The target is 6-carboxy-5,6,7,8-tetrahydropterin synthase.

Target sequence: MYAVEVRDHIMIAHSFKGAVFGPAQALHGATFVIDAAIMADTLDANAVVVDIGRAHEVLKGVLEPLNYKNLDTIPELAGKNTTTEFLTRHVYDRLAEAARDGKLGREGRDLKAIRVTISESHLARAWYEAPLWPGA

Starting nanobody, numbered sequentially along the chain: ELQLVESGGGLVQAGGSLTVSCAASGFTFSDYNVGWSRQAPGKERELVAAIDPDGYTHYADTVKGRFTISRDNAKNTLYLQMNSLKPEDTAMYYCAKIDINGGGITFYWGQGTQVTVSG

The two are predicted to dock like this:
């Protein structure tokens, strides 16, 4: 299986509910590095999985509503613990929708899976990976 | 002492262009995210563009493709090139130091420069 991966980052603030989170229960800032791997069984006529420029533009568009924001104030995220793990699925869902709709510049059926990896520091990262066409 | 001094604002006709600039002092300019916010009468202040120490840019949807943020770390100066200006771009434009830390995201503002787009 082939993959092409693009990277971006966001700067956010958020807080968590739950005593287990200790100091992270207070509003705090973070910089997250996001890696998005687009996977396919075949290359296209140009010998690529998808155009890297297009993939980066789509990823940037998915991240833009989060960047420079307090995530606690975003209606669809309000009341949720926006952990690194949670955010991987949030980003995955929006990239997968774009991919299925052909917005990566290739027929969505020609793409197999996406993995989203978010690094909260050089010491820790989380990912979510799923097929674009479950049940296949 | 942190100082952010904006300049270059003025009156411009719709479809025109304008560059505003910001002279920064009192902090290590090259280490910080910096940006431009604007506030129109009766509106909340909104971040329109930001740029990090490595030159990575962010734009609000309302200005994407028309505005270009840049920085000159040797001159401690931040720029905003505004093209294809619309009456809706009329606002006070503020230079900002953006600090992302344990207290969240904090903006430190200058006094602003007025941009007025007629027509």
């Amino acid at each position: 299986m082939y993959a092409v991966e693009v990277r971006d980052h966001i700067m956010i603030a958020h807080s968590f509910k739950g005593a287990v989170f200790g100091p992270a229960q207070a509003l705090h800032g973070a910089t997250f590095v996001i890696d998005a791997a687009i996977m396919a069984d075949t290359l296209d006529a140009n010998a690529v999985v998808v155009d890297i420029g297009r993939a980066h533009e789509v990823l940037k568009g998915v991240l833009e509503p989060l960047n420079y924001k307090n995530l606690d104030t975003i209606p669809e995220l309000a009341g949720k613990n926006t952990t690194t793990e949670f955010l991987t699925r949030h980003v995955y869902d929006r990239l997968a929708e774009a991919a299925r709709d052909g917005k990566l510049g290739r027929e969505g059926r020609d793409l197999k899976a996406i993995r989203v990896t978010i690094s909260e520091s050089h010491l820790a990262r989380a990912w979510y990976e799923a097929p674009l066409w479950p049940g296949a | 002492e942190l100082q952010l001094v904006e300049s270059g604002g003025g009156l411009v006709q719709a479809g025109g262009s304008l560059t505003v600039s910001c002279a920064a002092s009192g902090f290590t300019f090259s280490d910080y995210n910096v940006g431009w916010s604007r506030q129109a009468p009766g509106k909340e202040r909104e971040l329109v563009a930001a740029i990090d120490p490595d030159g990575y840019t962010h734009y609000a949807d309302t200005v994407k493709g028309r505005f270009t943020i840049s920085r000159d770390n040797a001159k401690n100066t931040l720029y905003l090139q505004m093209n294809s200006l619309k009456p809706e771009d009329t606002a006070m434009y503020y230079c900002a130091k953006i600090d992302i830390n344990g207290g969240g995201i904090t903006f430190y503002w200058g006094q602003g420069t007025q941009v007025t787009v007629s027509g």

Every structure and outcome here is a computed prediction, and none has been measured.

Q: The binder's Asn33, in CDR1, hydrogen-bonds to the target's Tyr68. What does Asn33Leu do?

A: It is predicted to diminish binding sharply, and the nanobody no longer has a reliable placement. Leucine is similar in size but its side chain cannot hydrogen-bond, so the polar link probably matters. The starting sequence remains the working design.

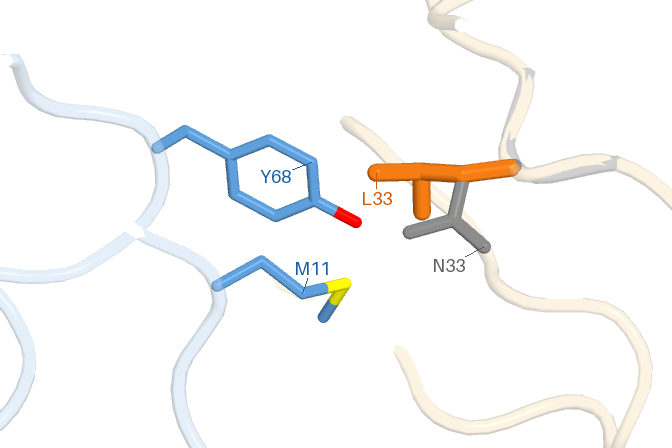
Asn33Leu, with the old side chain in gray, the new one in orange, and target Met11 and Tyr68 in blue. Throughout, dashed lines are the polar contacts of just the one model drawn; the text follows the consensus of the predictions, so the two can differ.

Q: In CDR2, Tyr56 lies against the target's Asp8 and His9 and hydrogen-bonds to Asp8. How does Tyr56Thr fare?

A: This variant is predicted to bind far more weakly, with no convincing fit. Threonine keeps a hydroxyl but is probably too short to reach the target strand.

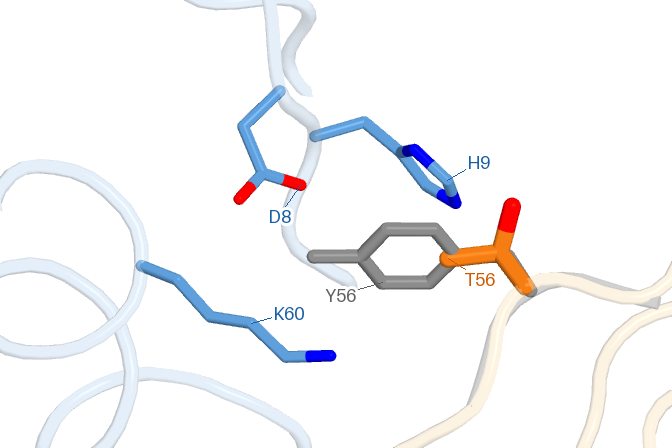
Tyr56Thr beside target Asp8, His9 and Lys60.

Q: Next along CDR2, Thr57 makes a backbone hydrogen bond to the target's Lys60. What about Thr57Leu?

A: Predicted binding is about the same. The bond survives, presumably because it does not depend on the side chain. The working design keeps threonine.

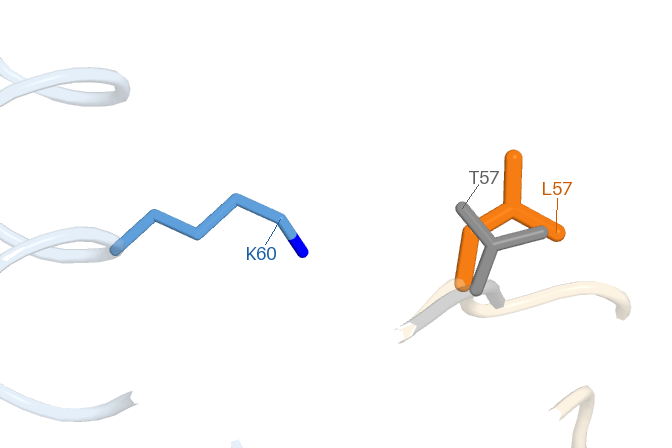
Thr57Leu near target Lys60.

Q: Gly102, in CDR3, brushes the target's Leu27, His28 and Gly29. What happens with Gly102Leu?

A: The replacement is predicted to diminish binding greatly, leaving the arrangement of the complex uncertain. A branched, greasy side chain may be hard to accommodate at this point in the loop.

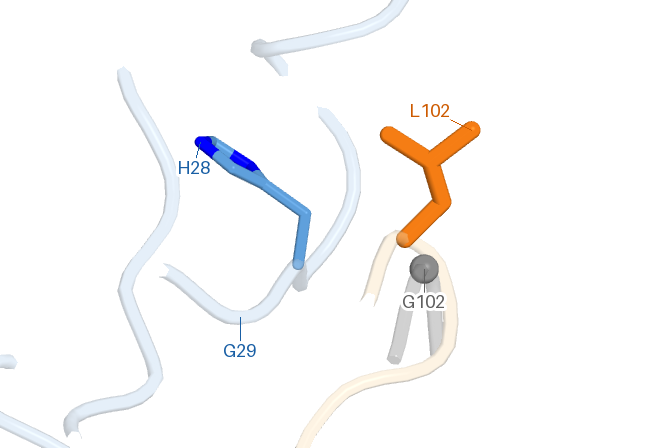
Gly102Leu with target His28 and Gly29.

Q: The binder's Gly104 grazes the target's Ala13, Leu27, His28 and Gly29. What is the effect of Gly104Arg?

A: The nanobody is predicted to bind much more weakly and cannot be placed with confidence. Arginine may need more room than this spot offers, or the loop may depend on glycine's flexibility.

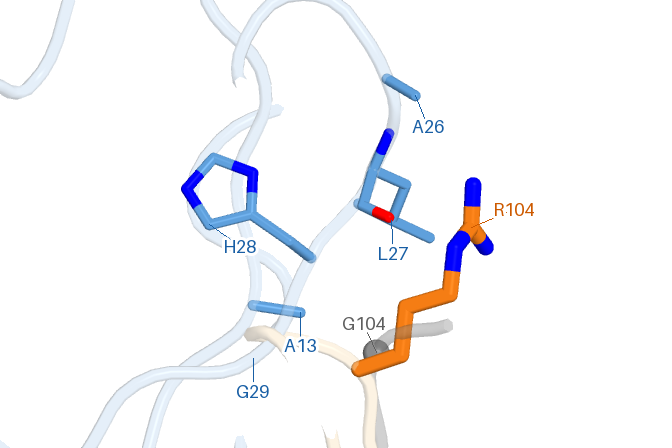
Gly104Arg among target Ala13, Leu27, His28 and Gly29.

Q: His58, in CDR2, rests on the target's Tyr68. How does His58Arg compare?

A: Arginine is predicted to diminish binding severely, and no dependable complex emerges. A compact ring probably suits the tyrosine better than a long, charged chain does.

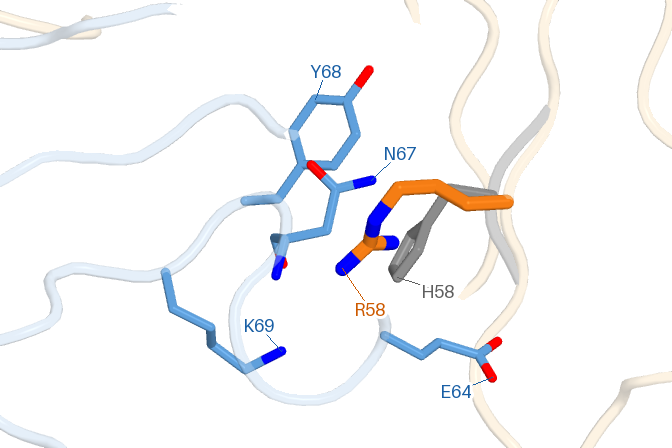
His58Arg near target Glu64, Asn67, Tyr68 and Lys69.

Q: What if Tyr56His puts a different ring where the binder's tyrosine meets the target's Asp8 and His9?

A: The variant is predicted to bind more weakly, though the loss is smaller than with threonine. Its placement is again uncertain. Histidine might preserve some flat packing surface while lacking the reach of tyrosine's hydroxyl.

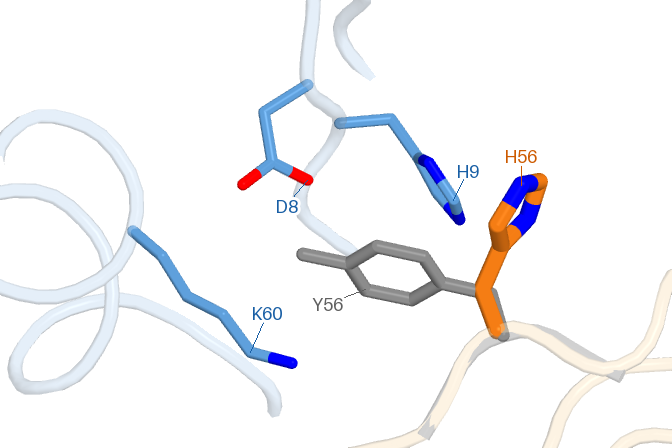
Tyr56His beside target Asp8, His9 and Lys60.

Q: Tyr56Gln exchanges that same tyrosine, the partner of target Asp8 and His9, for a flexible amide. What follows?

A: Glutamine is predicted to diminish binding heavily, with no clear docking position. It can form hydrogen bonds but has no ring, which suggests that this position needs aromatic packing as well as a polar tip.

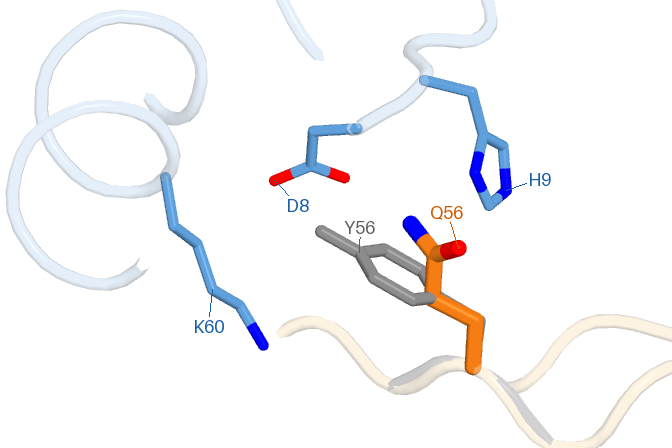
Tyr56Gln with target Asp8, His9 and Lys60.

Q: Gly102Glu adds a charge where the binder's glycine skims the target's Leu27, His28 and Gly29. Where does that lead?

A: Predicted binding is essentially unchanged. However, the nanobody docks differently, with Glu102 making a backbone hydrogen bond to the target's Asn70. The tie therefore says little about whether glutamate fits the original arrangement, and glycine stays.

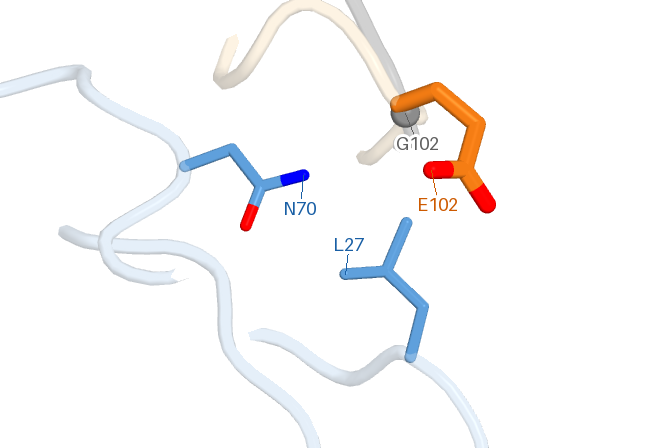
Gly102Glu with target Leu27 and Asn70.

Q: His58Glu puts an acid in place of the binder ring that leans on the target's Tyr68. What is the result?

A: This design is predicted to bind far more weakly and has no well-defined fit. Since both charges fare badly here, losing the ring is the likelier cause, though repulsion from the target's Glu64 could contribute.

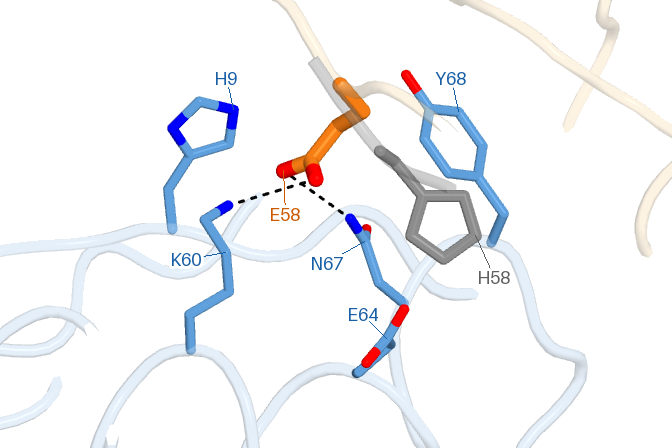
His58Glu near target Lys60, Glu64, Asn67 and Tyr68.

Q: Ile105, in CDR3, nestles against the target's Ile12, Ala13 and Tyr68. What does Ile105Glu change?

A: It is predicted to diminish binding drastically, and the new contacts cannot be trusted. Burying a carboxylate on this largely nonpolar patch would probably strip away its water with little in return.

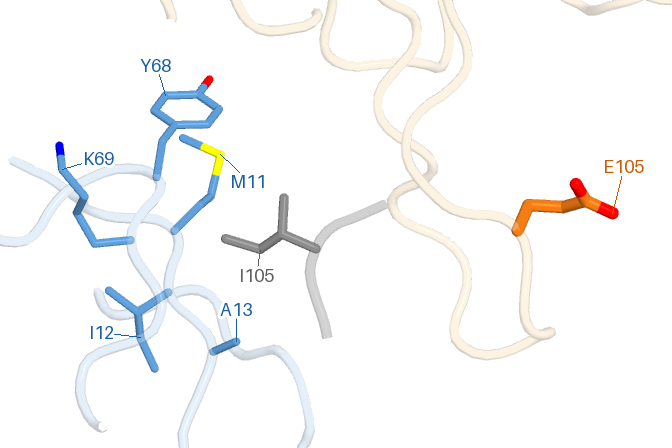
Ile105Glu among target Met11, Ile12, Ala13 and Tyr68.

Q: The binder's Gly103 makes only glancing contact with the target's Leu27. How does Gly103Lys do?

A: The variant is predicted to bind more tightly and becomes the working design. Lys103 lightly touches the target's Leu27 and His28, too little contact to explain the gain.

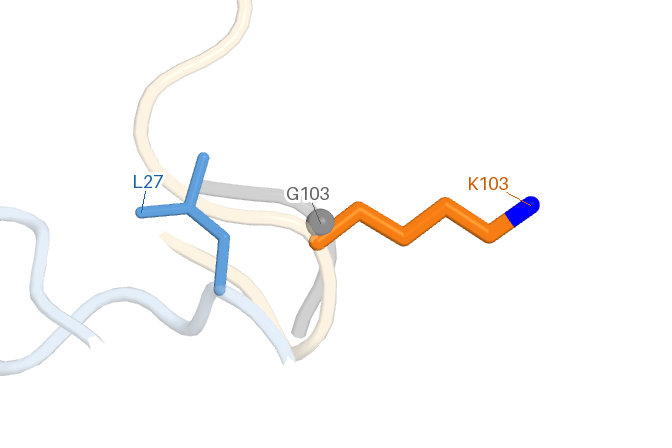
Gly103Lys beside target Leu27.

Q: Phe107, in CDR3, has no consistent contact with the target. What comes of adding a hydroxyl through Phe107Tyr?

A: This step is predicted to boost binding, so Tyr107 joins Lys103 in the working design. The tyrosine just reaches the target's Tyr68. It may help fill out the edge of the interface, although so faint a contact leaves the reason open.

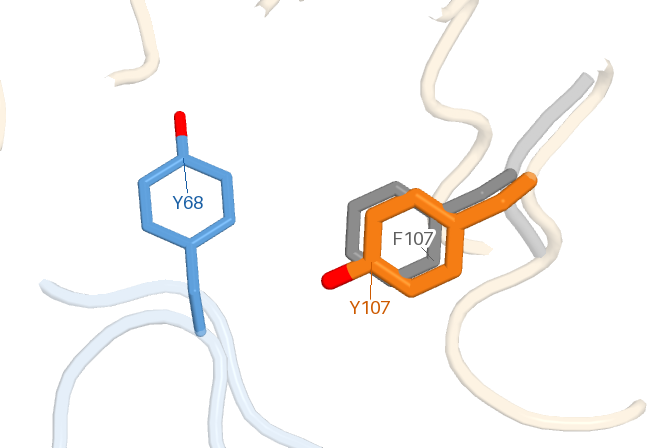
Phe107Tyr near target Tyr68.

Q: In the working design, CDR3's Ile100 presses against the target's Met11, Gly29 and Ala30. What about Ile100Asp?

A: With aspartate, the nanobody is predicted to bind much more weakly, and its position becomes unclear. A short, charged side chain is probably a poor match for the nonpolar surface that isoleucine covers.

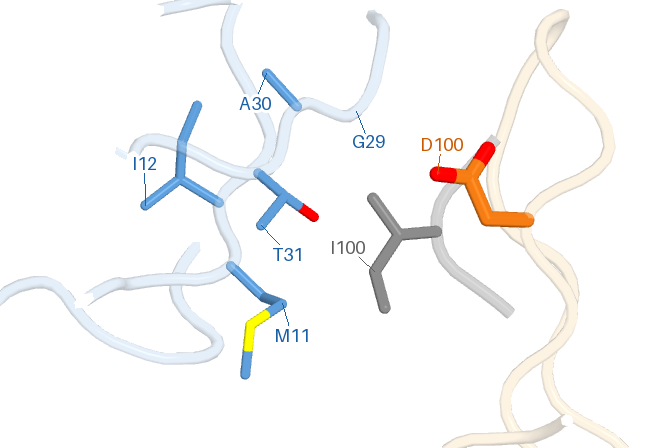
Ile100Asp with target Met11, Gly29 and Ala30.

Q: Gly104Ala adds just a methyl group where the binder passes close to the target's Ala13, Leu27, His28 and Gly29. What does it do?

A: Even this small addition is predicted to diminish binding sharply, leaving no credible fit. Together with the arginine result, it suggests that the position needs glycine, either for close approach or for a backbone shape that other residues resist.

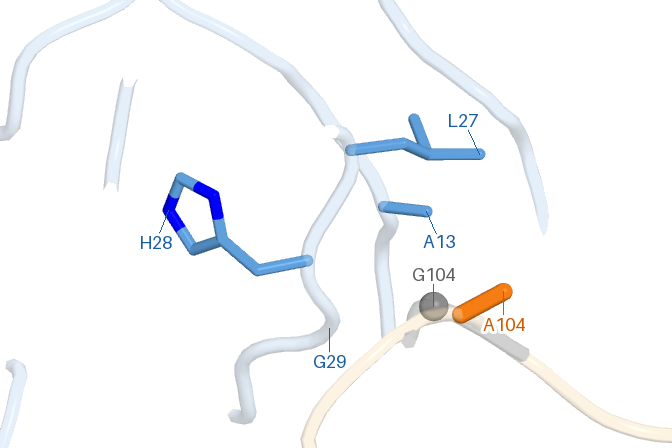
Gly104Ala among target Ala13, Leu27, His28 and Gly29.

Q: How does Gly102Ser fare, at the binder glycine that lightly meets the target's Leu27, His28 and Gly29?

A: Predicted binding holds steady. Serine brushes the same residues and seems small enough to fit without adding anything useful. It is not carried forward.

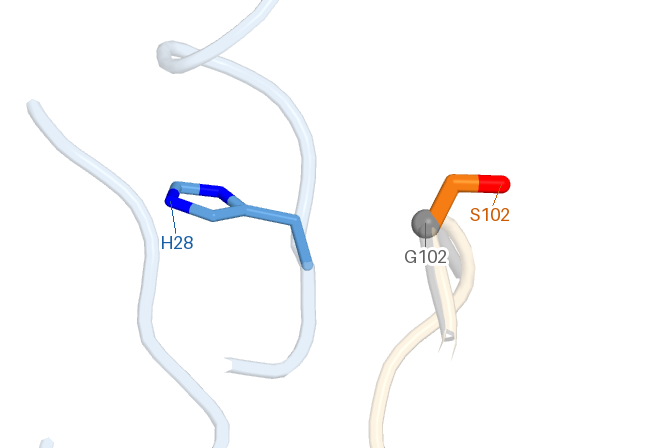
Gly102Ser beside target His28.

Q: Asp52, in CDR2, hydrogen-bonds to the target's His9. What happens when Asp52Glu lengthens it by one carbon?

A: The longer acid is predicted to boost binding and enters the working design. Glu52 keeps the hydrogen bond and also lies against the target's His9 and Met11, while the binder's Asn33 gains contact with Met11. The extra methylene probably improves packing without sacrificing the polar link.

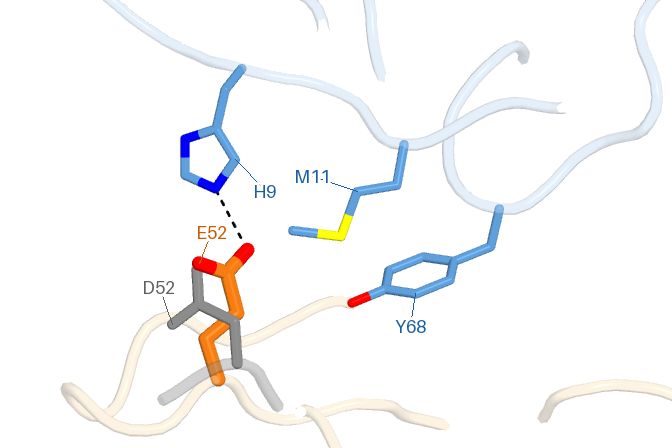
Asp52Glu with target His9, Met11 and Tyr68.

Q: With Glu52 in place, the binder's Gly102 still grazes the target's Leu27, His28 and Gly29. What does Gly102Ser do in this setting?

A: Once more, predicted binding hardly moves. Serine makes the same light contacts, apparently contributing little, and the working design retains glycine.

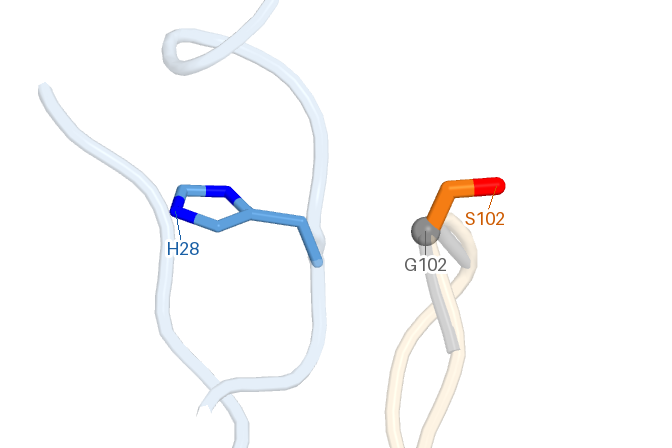
Gly102Ser near target His28.

The best design in the series carries Asp52Glu/Gly103Lys/Phe107Tyr and is predicted to bind far more tightly than the start, with a confidently modelled interface.

Its sequence is: ELQLVESGGGLVQAGGSLTVSCAASGFTFSDYNVGWSRQAPGKERELVAAIEPDGYTHYADTVKGRFTISRDNAKNTLYLQMNSLKPEDTAMYYCAKIDINGKGITYYWGQGTQVTVSG

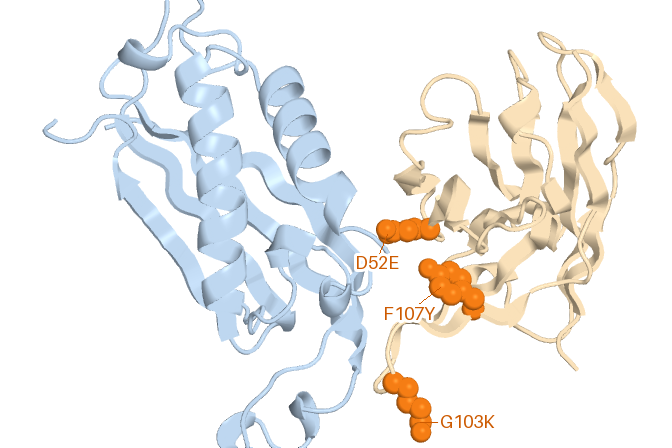
The whole complex, with the target in pale blue, the binder in pale orange and the side chains that differ from the start as orange spheres.

The predictions favor a binder that surrounds the target's Tyr68 and covers the nearby strands. Around that tyrosine, the binder's Asn33 supplies a hydrogen bond, His58 a ring, and Leu47, Ala50, Ile98 and Ile105 nonpolar packing. On the strands, the preferred binder residues are Tyr56 for its ring and hydroxyl, Glu52 for its reach, and Ile100 for its hydrophobic surface. The binder's Asn101 adds a backbone hydrogen bond to the target's Gly29.

At the margins, the predictions favor Lys103 and Tyr107 in the binder and tolerate leucine at 57 or serine at 102. They argue against acids at 100 and 105, leucine at 33 and 102, giving up Tyr56 or His58, and adding even a methyl group to Gly104.